Scientist: The starting design is a nanobody against a PilZ domain-containing protein, both numbered sequentially.

Target: MQRRDFFRQPIPASISAQCYVPTANRSDESAIPIVDISYGGLGLLGIHPDFELDSGQLLRGCRVELGSLGIIHCDLLIGSQSAVTLKNGIATVRTSCKFQHLTSNAKNLLQRFIFLLEQQSLNSK

Nanobody: QVQLQESGGGLVQAGGSLRLSCTYSGQISGILLIGWFRQAPGKERETVATIIMGNGNTQYADAVKGRFTISRDNAKDTVYLEMNSLKPEDTAVYYCASTSGSRTGILTTNWGQGTQVTVSS

In silico complex, binder last:
Amino acid sequence: MQRRDFFRQPIPASISAQCYVPTANRSDESAIPIVDISYGGLGLLGIHPDFELDSGQLLRGCRVELGSLGIIHCDLLIGSQSAVTLKNGIATVRTSCKFQHLTSNAKNLLQRFIFLLEQQSLNSK
Amino acid sequence: QVQLQESGGGLVQAGGSLRLSCTYSGQISGILLIGWFRQAPGKERETVATIIMGNGNTQYADAVKGRFTISRDNAKDTVYLEMNSLKPEDTAVYYCASTSGSRTGILTTNWGQGTQVTVSS
């Protein structure tokens, strides 16, 4: 199995990419920045501790903003949490998540987004 | 707002040990992690060790793995850095810092004043 399907692409600050996670009572949403993305999942920065973040928990009904390309709907399976230091020196928590229940249309949009990130990385020199 | 107060710094011989303490107070329910950072003269501040408040997971800089241990005591609202087998290159001002999250995704970082650790050979 090739590791390219798990390779995480960083999302530059110039691209708006947030995950909207419904709150437990579903009356509101938390907007959580996405730091990186792959075909299989994404990393979220700074999820508030009120969410249940144990490995194997499912964040249901998420809306994942992929810059200007659009929004995909999915559930997110919580993997692990790790500390990361942002370029501005702030240490925070990255939560790894796996996509669950992607439609074919969402998969296509995700692939286009990752392609654009790859092209932008190559052209930013 | 979160307030942080470090203690335990000082002068120690190479091979010695110190334990730093960081007591946190204020709006502590939103804290995502607490960490120890250090800055030697003329160098950038670097991460030493972090602890994730939600699950207790720890991470260490490569330079301190096996020698330093971060831990917490929730009853005392205190995070510790136990430093063993100290080397002169560990000499720095050590800072405790917290990062809090919000439901809007905005992160807030609060820093202590720092405590000097000096390791002489």

How does it sit?

Colleague: All structures and binding effects here are computed predictions, not measurements. In CDR1, binder L32 rests against target G46 and P49, and L33 against A91 and T92. In CDR2, I52 meets target Q81, S82 and V93, while Q59 hydrogen-bonds to A83's backbone. In CDR3, T99 bonds to target A91's backbone, L107 touches T92, R103 and G105 pair backbones with A31, and R103 forms a salt bridge with D50.

Scientist: What does I52K do to binding?

Colleague: It is predicted to weaken it sharply. The mutant has no reliable placement. Lysine probably brings an unpartnered charge where isoleucine covered target Q81, S82 and V93.

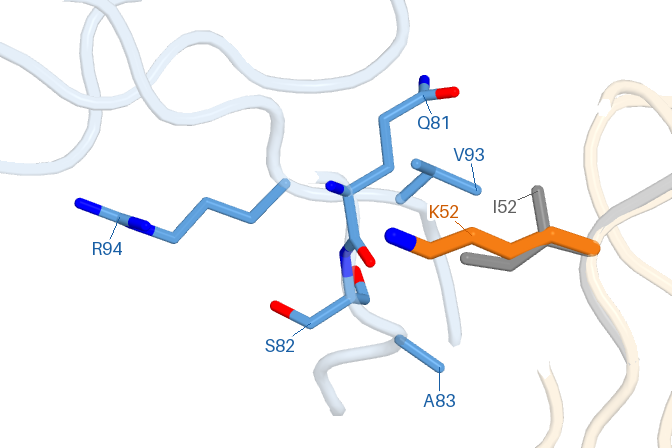
I52K laid onto the earlier pose near target Q81, S82 and V93, with the old side chain gray, the new orange and target residues blue. Here and below, any dashes link polar atoms that lie close in one sampled model; the text follows the consensus of the predictions, so the two can differ.

Scientist: With I52H, is binding tightened or loosened?

Colleague: Greatly loosened, by the look of the prediction, and again the pose is uncertain. A flat, polar ring seems a poor substitute for isoleucine against target V93.

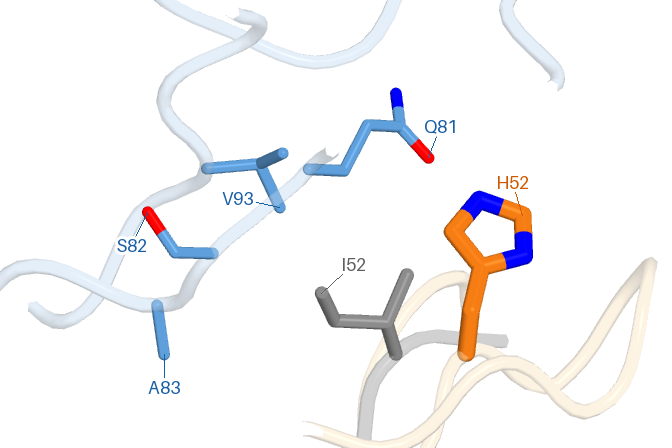
I52H near target Q81, S82, A83 and V93.

Scientist: Tell me whether L33I with G54R binds better or worse.

Colleague: Better, as modelled, so this becomes the working design. I33 keeps target A91 and T92 and adds A83 and V93. Binder position 54, previously without steady contact, now lies against target L53 and forms a salt bridge with D54. Binder T109 gains target I90, though Q59 loses its bond to A83 and T99 its packing against T92. Either swap could be responsible.

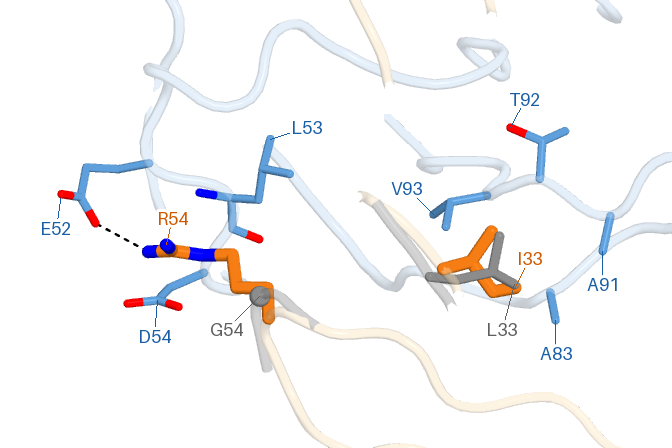
L33I and G54R with target L53, D54, A83, A91, T92 and V93.

Scientist: Is the interaction likely to be reinforced by L32F with I33H?

Colleague: No, likely badly undermined, with no dependable pose. L32 touched target G46, and I33 fitted among A83, A91, T92 and V93. Rings may be too bulky here, or histidine too polar, but the swaps can't be separated.

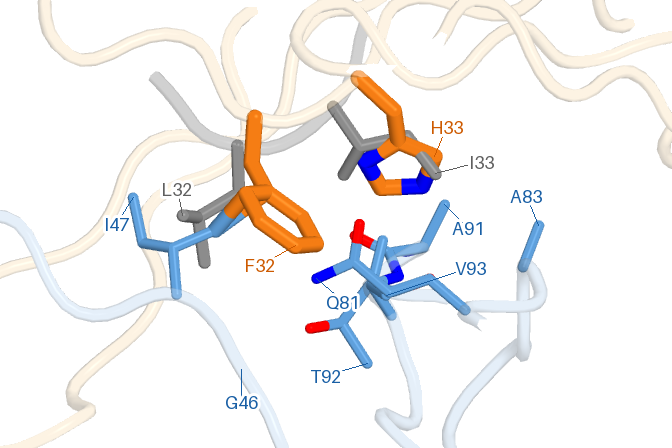
L32F and I33H near target G46, A83, A91, T92 and V93.

Scientist: What do I52H and R103L do together?

Colleague: They weaken predicted binding severely, leaving the placement unresolved. Leucine can't reproduce R103's salt bridge with target D50. But I52H alone was already damaging, so R103L's own cost is unknown.

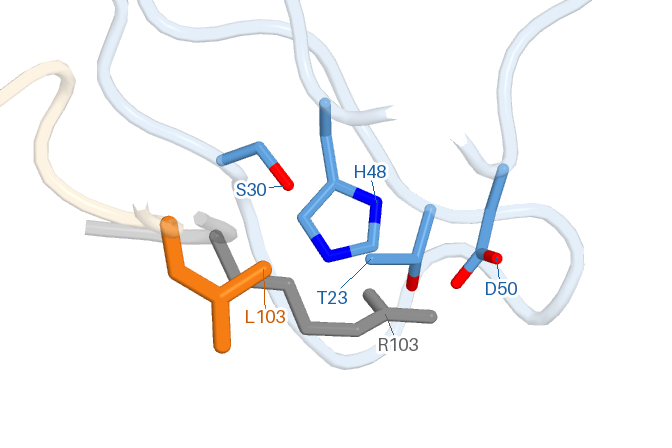
R103L laid onto the earlier pose near target S30, H48 and D50.

Scientist: With I33L and L107I, is binding tightened or loosened?

Colleague: Loosened, the model suggests. I107 keeps target L45 and T92 and adds G46, while L33 loses target A83. That loss may matter, though the pair doesn't isolate it.

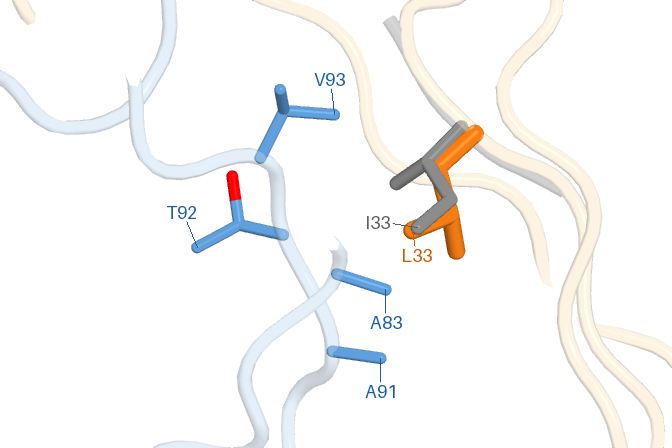
I33L beside target A83, A91, T92 and V93.

Scientist: Does I52L with L107I bind better or worse than the working design?

Colleague: Far worse, in the prediction, with no trustworthy pose. The previous mutant kept its pose with L107I, so I suspect I52L. The surface at target S82 and V93 may need isoleucine's shape as well as its hydrophobicity.

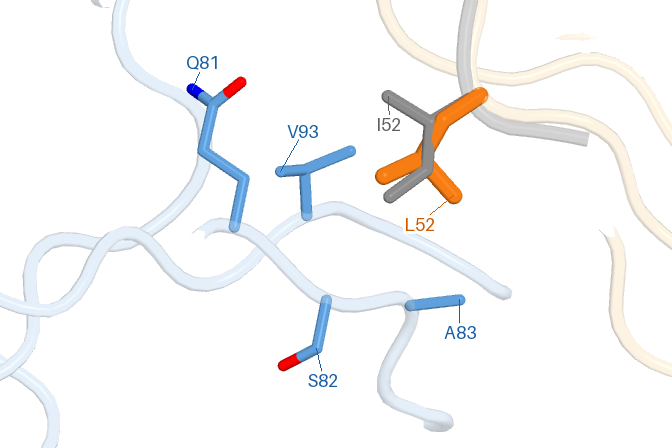
I52L near target Q81, S82, A83 and V93.

Scientist: Is S29L likely to reinforce the interaction?

Colleague: No, it's likely left as is. Serine and leucine both only graze target P49, so the extra hydrophobic surface seems to go unused. The working design keeps serine.

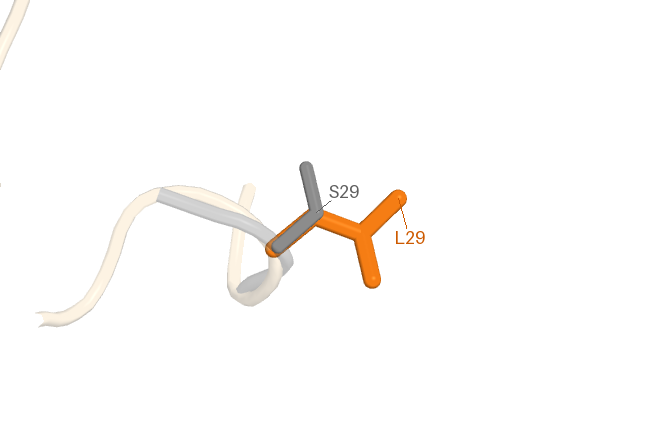
S29L, with no target residue close enough to draw.

Scientist: What does G101A do to binding?

Colleague: It strengthens computed binding and joins the working design. Glycine had no steady contact, whereas alanine's methyl meets target H48 and may also stiffen CDR3. Backbone pairing with target A31 passes from binder R103 and G105 to T104. Binder L32 gains target V93, and L107 leaves T92.

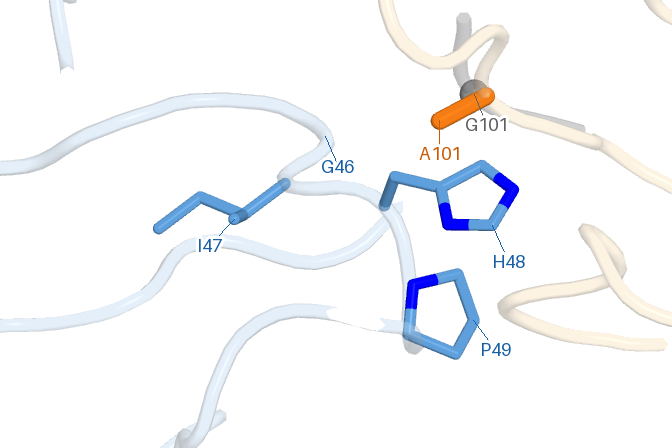
G101A beside target G46, I47, H48 and P49.

Scientist: With G105M, is binding tightened or loosened?

Colleague: Loosened a great deal, as predicted. Glycine only brushed target S30 and A31. Methionine reaches target I32, I47 and H48, and binder I52 gains Q81. But binder R103 and T104 lose their hydrogen bonds to target S30 and A31, and L107 leaves G46. The side chain seems to make room for itself by displacing the loop.

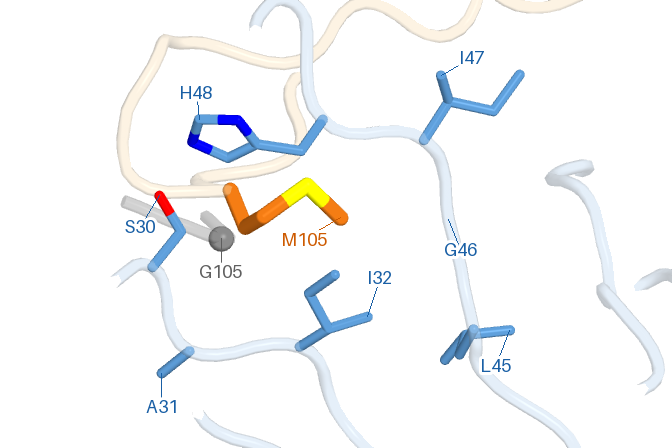
G105M among target S30, A31, I32, I47 and H48.

Scientist: Tell me whether G105P binds better or worse.

Colleague: Much worse, by prediction, and its position on the target is unclear. Proline restricts the backbone and lacks an amide hydrogen. Taken with methionine, this suggests the turn beside target S30 and A31 needs glycine's small size or flexibility.

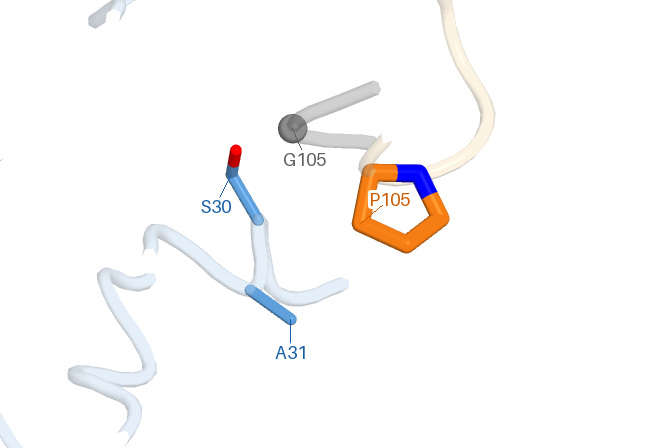
G105P laid onto the earlier pose near target S30 and A31.

Scientist: Is I33L alone likely to reinforce the interaction?

Colleague: No, it likely undermines it. Leucine keeps target A91 and T92 but loses A83 and V93. Binder T99 regains target T92, while T104 loses its pairing with A31. With the swap isolated, isoleucine's branch near the backbone looks the better fit.

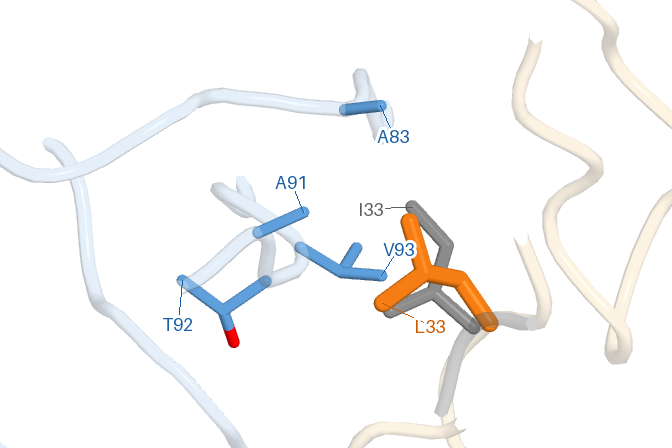
I33L alone, beside target A83, A91, T92 and V93.

Scientist: What does T99W do to binding?

Colleague: It is expected to weaken it heavily, and no convincing pose emerges. Tryptophan removes the hydroxyl that bonded to target A91's backbone and probably crowds that strand.

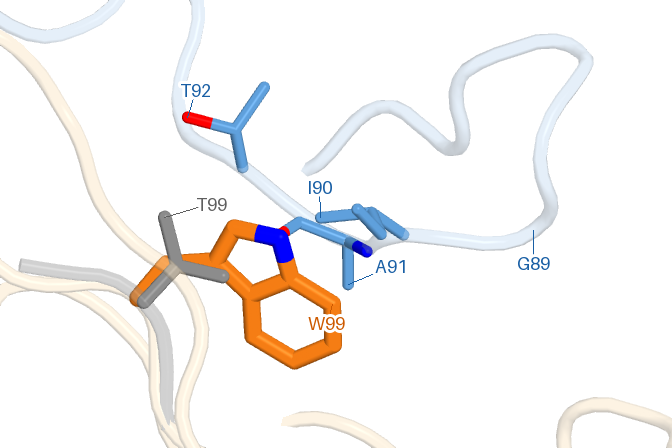
T99W laid onto the earlier pose near target G89, I90, A91 and T92.

Scientist: With I31T, is binding tightened or loosened?

Colleague: Seemingly neither, in the model, so isoleucine stays. Both residues merely skim target P49. Binder F37 gains target A91, while L32 loses P49 and R54 its bond to F51's backbone, with no evident net effect.

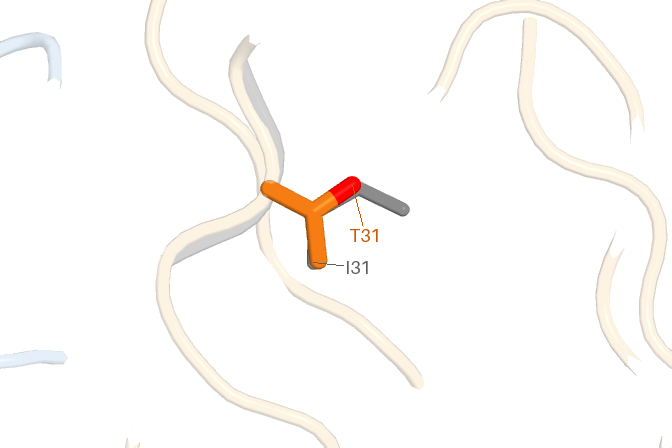
I31T, with no target residue close enough to draw.

Scientist: Does I52W leave binding better or worse?

Colleague: Far worse, as computed, with no settled placement. Isoleucine sat against target S82, A83 and V93, where tryptophan is probably too large. Like the other swaps here, it points to a close shape requirement.

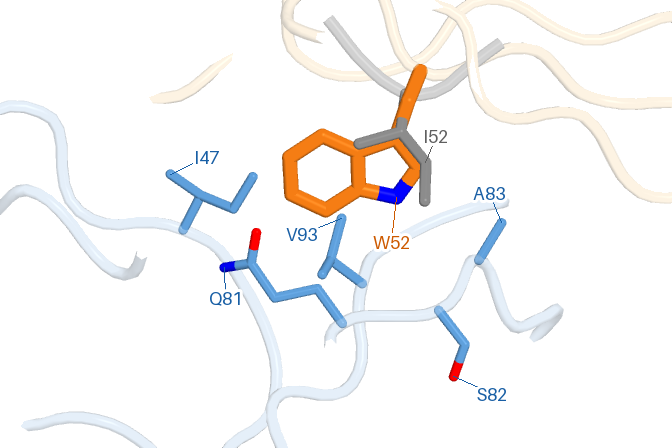
I52W near target I47, Q81, S82, A83 and V93.

Scientist: Which design is best overall?

Colleague: The one carrying L33I, G54R and G101A. It is predicted to bind far better than the start, with moderate confidence in its interface.

Final sequence: QVQLQESGGGLVQAGGSLRLSCTYSGQISGILIIGWFRQAPGKERETVATIIMRNGNTQYADAVKGRFTISRDNAKDTVYLEMNSLKPEDTAVYYCASTSASRTGILTTNWGQGTQVTVSS

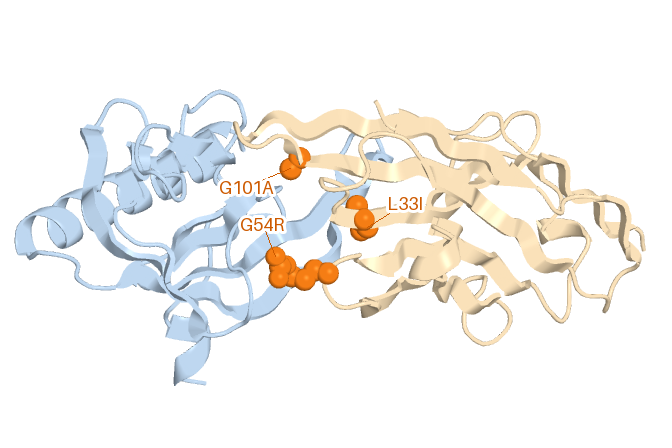
The whole final complex, with the target pale blue, the binder pale orange and side chains that differ from the start as orange spheres.

Scientist: So what does this target want from a binder?

Colleague: The predictions favor isoleucine at binder positions 33 and 52, covering the target strands around A83 and V93, with L32 alongside. They favor a small hydroxyl at 99 for target A91's backbone, alanine at 101 against H48, and glycine at 105, preserving the loop's bonds to S30 and A31. Binder R54 and R103 suit target D54 and D50, though neither was tested alone. Binder positions 29 and 31 offer little in the swaps tried. Avoid charge or rings at 52, bulk at 99 or 105, proline at 105, and assuming that leucine can stand in for isoleucine.